# Fitting an antibody Fv to a helix-turn-helix regulator

An arginine stands out on this site, next to a leucine and one helical turn from a glutamate. The target is a bacterial helix-turn-helix transcriptional regulator, or possibly one domain of it.

Target sequence: MKHQNSVKKIREERLMSKMELARLAGVSAATIDRIERGELCRMETKRKIIFALGYTLADKDKVFLD

Starting Fv: VH: QVQLVQSGAEVKKPGASVKVSCKASGYTGTISLDTWVRQAPGQGLEWMGWIITFNGNKNYAQRLQGRVTMTTDTSTSTAYMELRSLRSDDTAVYYCARRPIPPPGSPIEVRFPWGQGTLVTVSS VL: DIQMTQSPSSLSASVGDRVTITCRASQSIGKELNWYQQKPGKAPKLLISAAYRLLSGVPSRFSGSGSGTDFTLTISSLQPDDFATYYCQQLYYSDSTFGQGTKLEIK

Here is the predicted structure of the unmutated complex.
Amino acid sequence: MKHQNSVKKIREERLMSKMELARLAGVSAATIDRIERGELCRMETKRKIIFALGYTLADKDKVFLD
Amino acid sequence: QVQLVQSGAEVKKPGASVKVSCKASGYTGTISLDTWVRQAPGQGLEWMGWIITFNGNKNYAQRLQGRVTMTTDTSTSTAYMELRSLRSDDTAVYYCARRPIPPPGSPIEVRFPWGQGTLVTVSS
Amino acid sequence: DIQMTQSPSSLSASVGDRVTITCRASQSIGKELNWYQQKPGKAPKLLISAAYRLLSGVPSRFSGSGSGTDFTLTISSLQPDDFATYYCQQLYYSDSTFGQGTKLEIK
Repeated sequence: MKHQNSVKKIREERLMSKMELARLAGVSAATIDRIERGELCRMETKRKIIFALGYTLADKDKVFLD
Repeated sequence: QVQLVQSGAEVKKPGASVKVSCKASGYTGTISLDTWVRQAPGQGLEWMGWIITFNGNKNYAQRLQGRVTMTTDTSTSTAYMELRSLRSDDTAVYYCARRPIPPPGSPIEVRFPWGQGTLVTVSS
Repeated sequence: DIQMTQSPSSLSASVGDRVTITCRASQSIGKELNWYQQKPGKAPKLLISAAYRLLSGVPSRFSGSGSGTDFTLTISSLQPDDFATYYCQQLYYSDSTFGQGTKLEIK
């Protein structure tokens, strides 16, 4: 089962490549690709991506919908 | 509108160092990817490196490793680039560019501001 | 150690012409390519990100295409304001290198 998130939508609205998001989040571009396809990730990785997209943990459910 | 204002032109001798500042105005976010680029007279753009404001992660151009340091001060919204052991071929206009990460709910206006440039002249 | 090669190095064209500028990467970069416009005495301006995504406020006569190693910037009907130097930049590898530039002159 794929897990819903808005990572791709938000990243593209900000004209941000997968590689730019990966650099900001301190993860690999492959990790960004897997998450955008709906794969589950650890909370630590979610935190990195949320902050890299300009959100806070209070906004977690706006980024990771499941 | 976000504006990046860089420090003024500098004249340096070979072997000296220069530190160029880049201050953001009109900006409330603390998260950005800051990039430094230089351009020698009559030449193309040369990428120097990037730094991320909130965690200090950075990457420098291989040819500049050991001579360049990039830092940020989030309290003043200022980025710095220091180039040491200057040579005559370091004469260039130095630019900062910022990819800001606005908070959610901010007006969607995607802008990638560049500073006005700082001429650094290295001559004996 | 990726090289970005632009063609042509300079180009003369008339208002109304369709202009094509190319950028070739020495290794595949996917779509991780930006296009910039720089006018004399000014900082560069980002026109296109991710090979094809036009920034807000950039005229629709500009378009980008390509993936892998071969990329194209197209101006469908050249205007006087388009006189500038154009640069590509790859963002895939750790050194985010630029092409050498293409100077576009209006006849």

All structures and binding outcomes here are computed, not measured. Numbering is sequential along each chain. Binder residues are marked heavy-chain or light-chain, and the rest are the target's.

## CDR-H3 and its neighbours

Round 1 swaps heavy-chain I52->V, R99->L, P104->A and F112->K. The starting design has no reliable pose, so the old contacts are unknown. When it comes to these swaps, predicted binding gets far better, and they carry forward.

Heavy-chain V52 rests against R23 and L24, while heavy-chain A104 touches Y55 and makes a backbone hydrogen bond with G54. Heavy-chain L99 lies against E20, and heavy-chain K112 salt-bridges E20 and hydrogen-bonds to the L15 backbone. Relocating the positive charge plausibly suits E20, though no swap is isolated.

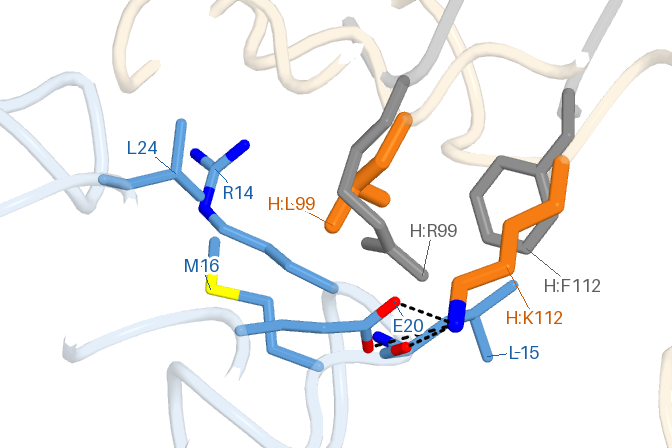
Heavy-chain R99->L and F112->K near L15 and E20, with old side chains gray, new ones orange and target residues blue. Only one of the repeated predictions is pictured each time, with dashes for its possible hydrogen bonds; only those that persist from model to model count as bonds in the text.

Round 2 combines heavy-chain A104->V, at G54 and Y55, with light-chain E32->K, Y92->M and S96->V, whose old residues respectively touch S17, graze M19 and hydrogen-bond to R23. The set is a large loss for predicted binding and is dropped. No dependable pose emerges, though reversing a charge near the basic R11 and K18 is one suspect.

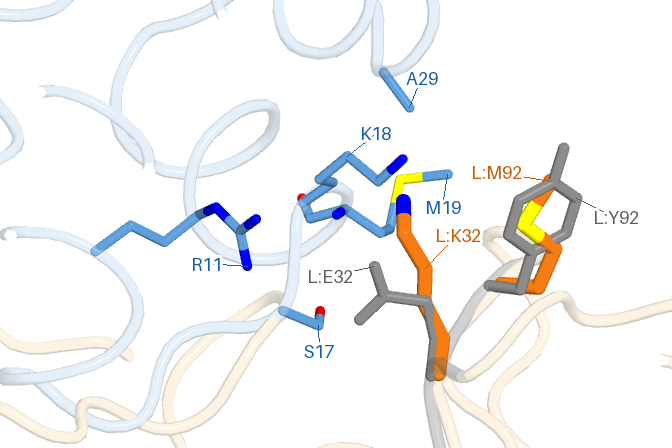
Light-chain E32->K and Y92->M, laid onto the earlier pose near R11, S17 and M19.

Round 3 tries heavy-chain L33->E and I101->V. The leucine touches E20, R23 and L24, and the isoleucine touches M16, L24 and L53. The computed verdict is stabilizing, and both swaps stay. Heavy-chain E33 salt-bridges R23, which may outweigh repulsion from nearby E20, while the smaller valine reaches the same hydrophobic patch. Heavy-chain N55 and light-chain E32 gain hydrogen bonds to the target backbone.

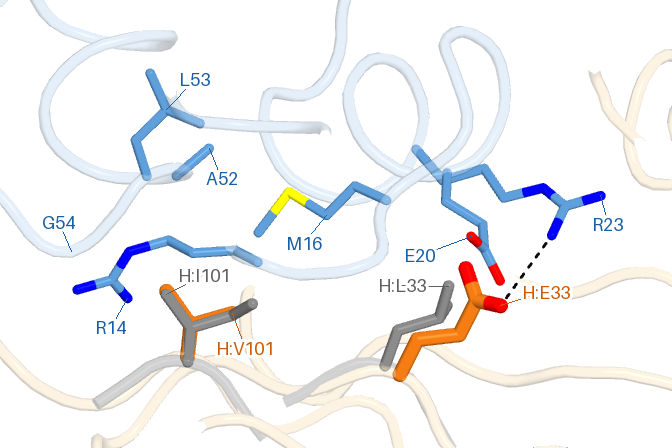
Heavy-chain L33->E and I101->V near M16, E20, R23 and L53.

Round 4 makes heavy-chain L99->F and V101->A, where both old residues touch M16. It adds light-chain E32->N, at a salt bridge with R11, and light-chain L55->F, at L15. The predicted change in binding is a large decrease, so the round 3 design stands. Without a trustworthy pose, crowding by the rings and underfilling by alanine are only guesses.

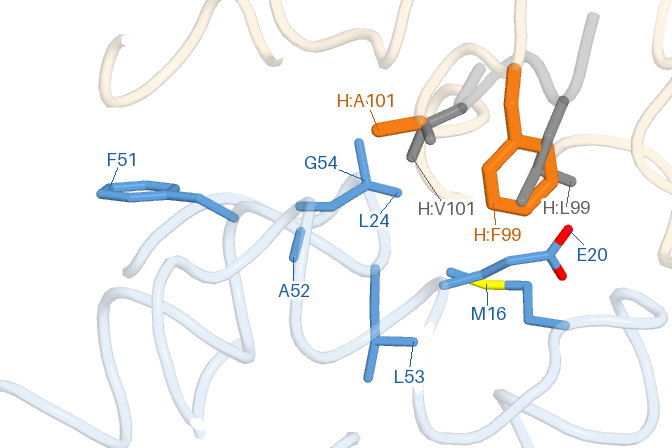
Heavy-chain L99->F and V101->A near M16, E20, L24 and L53.

Round 5 restores two starting residues with heavy-chain L99->R and V101->I, replacing side chains that together cover L15, M16, E20, L24 and L53. With this pair, modelled binding gets far worse, and neither stays. Arginine hydrogen-bonds to the R14 and L15 backbones, but isoleucine misses L53. A charge against greasy M16 probably costs more than those bonds repay.

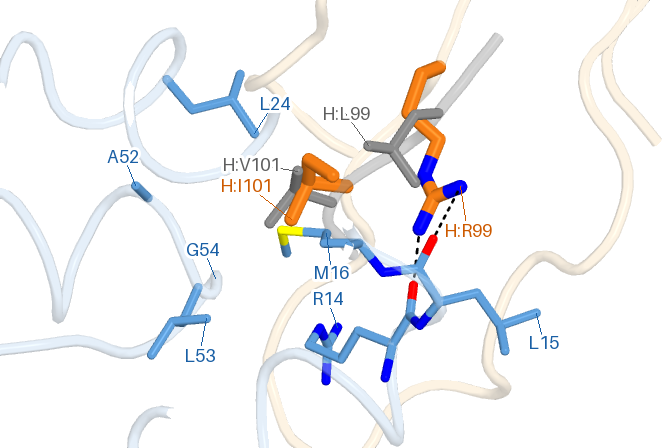
Heavy-chain L99->R and V101->I near R14, L15, M16 and L53.

Round 6 swaps heavy-chain V101->L at the hydrophobic patch, heavy-chain V110->S at R14 and L15, and heavy-chain R111->K at the fringe of L15. Light-chain R53->N replaces a salt-bridge partner of E12. This is a large predicted loss and is discarded. Leucine meets M16 and A52 but misses L24 and L53, and the other new residues only skim the target. Thinner packing and the missing bridge may both contribute.

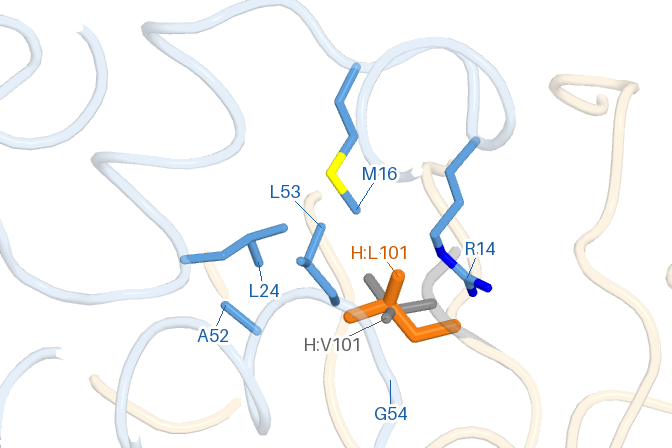
Heavy-chain V101->L near M16, L24, A52 and L53.

## Around L15 and R11

Round 7 tries heavy-chain P102->E, whose backbone bonds to R14, and heavy-chain K112->R, at L15 and E20. Alongside come light-chain E32->L, at R11, S17 and K18, and light-chain L55->M, at L15. The set is predicted to destabilize binding and is not kept. The R14 bond and E20 bridge survive, but leucine cannot make glutamate's polar links to R11 and K18. That, with reduced packing on M16, could explain the decline.

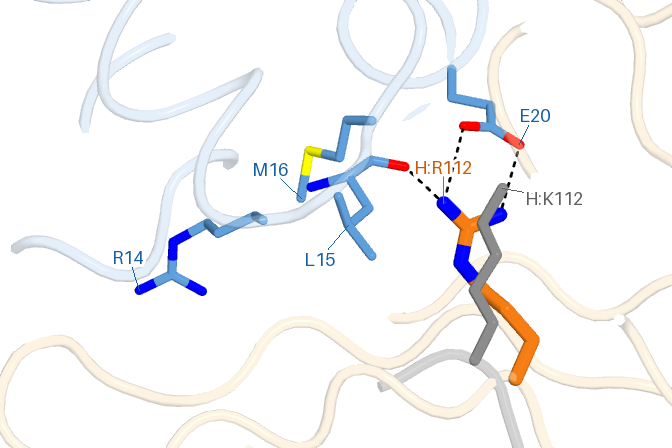
Heavy-chain K112->R near L15 and E20.

Round 8 makes heavy-chain N55->V and P103->T with light-chain A50->E and L55->V. The asparagine bonds to the R23 backbone, the proline grazes R14 and G54, the alanine grazes E12, and the leucine touches L15. Computed binding decreases, leaving round 3 as the best design so far. The glutamate bridges R11 but sits near acidic E12, and heavy-chain V55 gives up the hydrogen bond. The new bridge apparently cannot cover these costs.

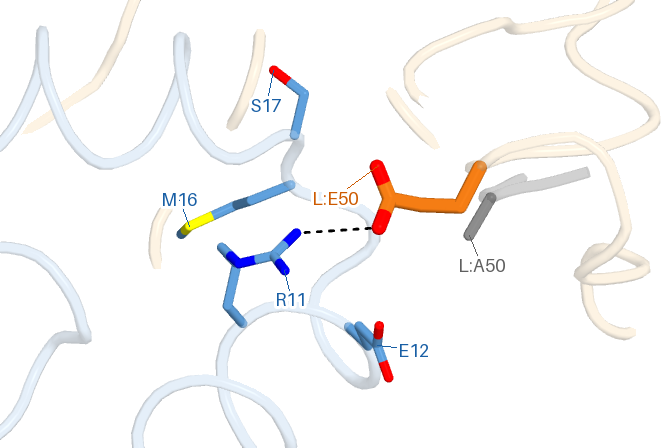
Light-chain A50->E near R11 and E12.

## The helix carrying E20, R23 and L24

Round 9 swaps heavy-chain I31->L and F54->M. Both old residues brush L24, and the isoleucine also brushes F51. Here predicted binding gets better, and both swaps carry forward. Leucine settles against L24 and A52, while methionine makes no lasting contact. Better hydrophobic packing by leucine is the likelier cause, although removing the ring may matter too.

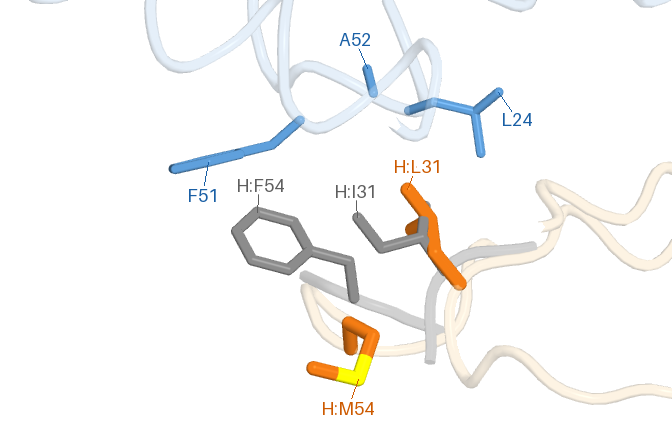
Heavy-chain I31->L and F54->M near L24, F51 and A52.

Round 10 combines heavy-chain G29->S, V110->P and K112->Y with light-chain S94->D. The glycine has no stable contact, the valine touches R14 and L15, the lysine holds L15 and E20, and the light-chain serine's backbone bonds to R23. The combination is a loss for modelled binding and is dropped. Tyrosine hydrogen-bonds to E20, and the other new residues make no steady contact. Losing the lysine's hold on L15 may be responsible, even though heavy-chain R111 takes over the E20 bridge.

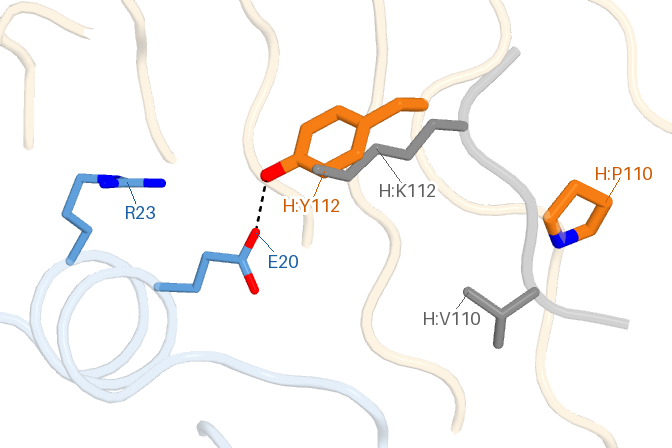
Heavy-chain K112->Y and V110->P, with E20 and R23 drawn and the old binder laid onto the new pose.

Round 11 tries heavy-chain V52->I, at R23 and L24, and heavy-chain K112->Y, at L15 and E20. Light-chain Y52->S and S96->G replace residues that respectively hydrogen-bond to E12 and graze R23. The predicted verdict is strongly destabilizing, so nothing is kept. Isoleucine retains valine's contacts, but the other three positions disengage. Both tyrosine variants fare worse, which suggests the lysine matters.

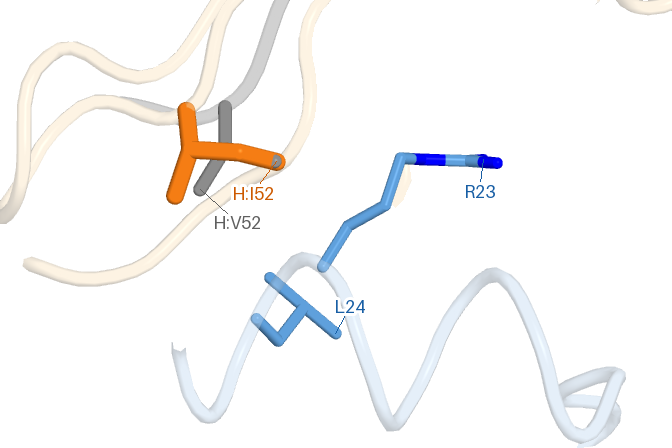
Heavy-chain V52->I near R23 and L24.

## The charged rim and the patch inside it

Round 12 makes heavy-chain V110->P, at R14 and L15, with light-chain G30->D, Y52->S and S94->D. The glycine has no regular partner, the tyrosine bonds to E12, and the serine's backbone bonds to R23. Predicted binding increases, making this the best design so far.

Light-chain D30 bridges K18, and light-chain D94 bridges R23 while keeping the backbone bond. Proline lies against E13 and L15, and the E12 hydrogen bond disappears. Matching charges probably drives the gain. Three of these swaps appeared earlier in losing sets with heavy-chain K112->Y, so a losing set does not condemn every member.

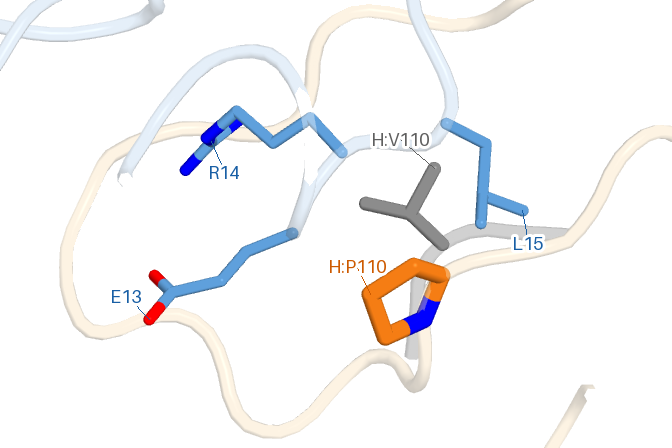
Heavy-chain V110->P near E13, R14 and L15.

Round 13 swaps heavy-chain V101->I, at M16, L24 and L53, and heavy-chain P110->D, at E13 and L15. Binding is expected to get far worse, and both are dropped. Isoleucine keeps the same partners, but aspartate only grazes L15, and hydrogen bonds to L15 and R23 vanish elsewhere. An acid near E13, or extra bulk in the patch, may shift the loops.

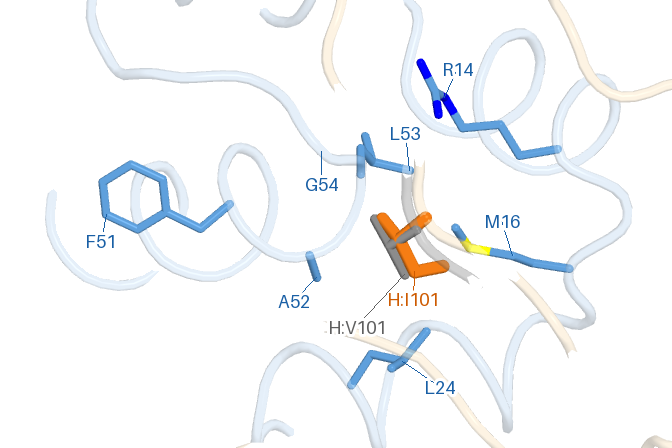
Heavy-chain V101->I near M16, L24 and L53.

Round 14 pairs heavy-chain L31->G, at L24 and A52, with light-chain S49->Q, a framework position that brushes L15. The pair is a large computed loss and is set aside. Glutamine touches L15 and bonds to its backbone, but glycine contacts nothing steadily, and light-chain E32 lets go of R11 and K18. Stripping away the leucine probably accounts for part of this.

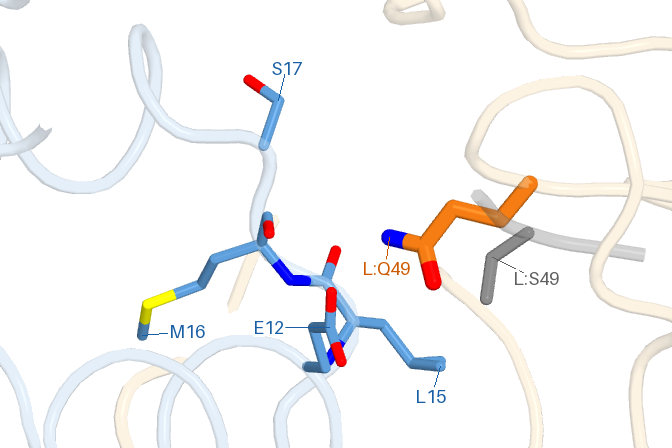
Light-chain S49->Q near E12 and L15.

Round 15 tries light-chain R53->L, Y93->R, D94->T and S96->K. The arginine touches E12, the tyrosine and aspartate bond to R23, and the serine grazes it. The modelled verdict is destabilizing, so round 12 stands. Leucine reaches E12 and L15, but those R23 bonds go, and lysine puts a positive charge beside R23. Trading attraction for repulsion is the likely problem.

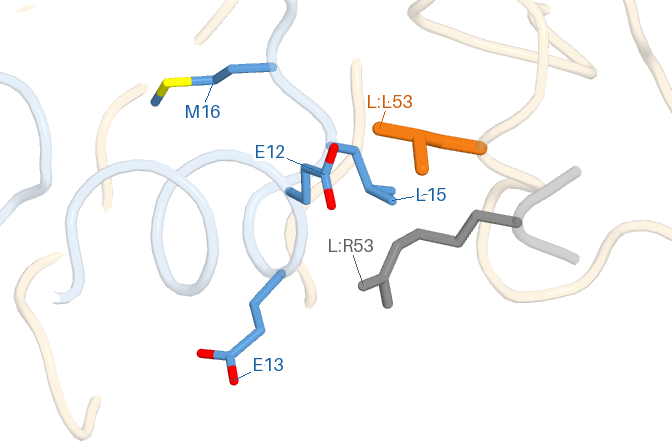
Light-chain R53->L near E12 and L15.

Round 16 makes heavy-chain V101->Q, at the hydrophobic patch, and light-chain L91->H, where leucine touches E20 and bonds to S17 through its backbone. Predicted binding decreases sharply, and neither stays. Histidine adds a hydrogen bond to E20, while glutamine leaves M16, L24 and L53 to bond with the F51 backbone. The new polar contacts seem a poor exchange for that packing.

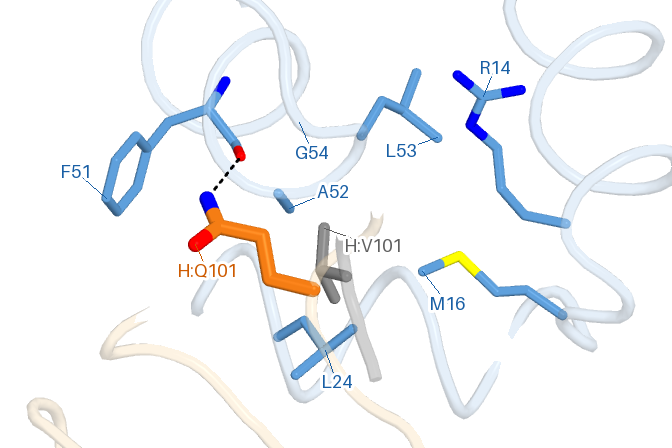
Heavy-chain V101->Q near M16, L24, F51 and L53.

## The whole interface

The best design overall comes from round 12 and includes the swaps from rounds 1, 3 and 9. It has a confident modelled interface and is predicted to bind far better than the start.

Final Fv: VH: QVQLVQSGAEVKKPGASVKVSCKASGYTGTLSEDTWVRQAPGQGLEWMGWIVTMNGNKNYAQRLQGRVTMTTDTSTSTAYMELRSLRSDDTAVYYCARLPVPPAGSPIEPRKPWGQGTLVTVSS VL: DIQMTQSPSSLSASVGDRVTITCRASQSIDKELNWYQQKPGKAPKLLISAASRLLSGVPSRFSGSGSGTDFTLTISSLQPDDFATYYCQQLYYDDSTFGQGTKLEIK

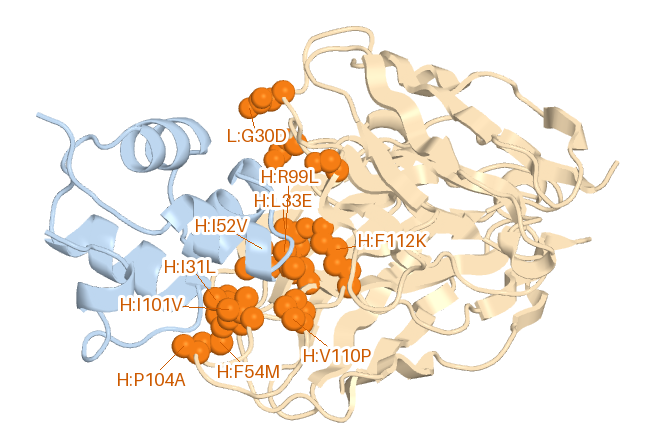
The final complex, with the target pale blue, the binder pale orange and side chains that differ from the start as orange spheres.

The predictions favor modest aliphatic side chains on the hydrophobic patch: heavy-chain V101 against M16, L24 and L53, heavy-chain L99 against M16, and heavy-chain L31 against L24 and A52. Nearby, heavy-chain A104 pairs backbones with G54, and heavy-chain N55 bonds to the R23 backbone.

Around the patch they favor complementary charges: heavy-chain K112 for E20, heavy-chain E33 and light-chain D94 for R23, light-chain E32 for R11, and light-chain D30 for K18.

Since the swaps come in groups, each preference is an inference. Still, the predictions argue against resizing heavy-chain V101 or making it polar, replacing heavy-chain K112 with tyrosine, putting positive charge beside R23, and giving up hydrophobic packing for an extra hydrogen bond.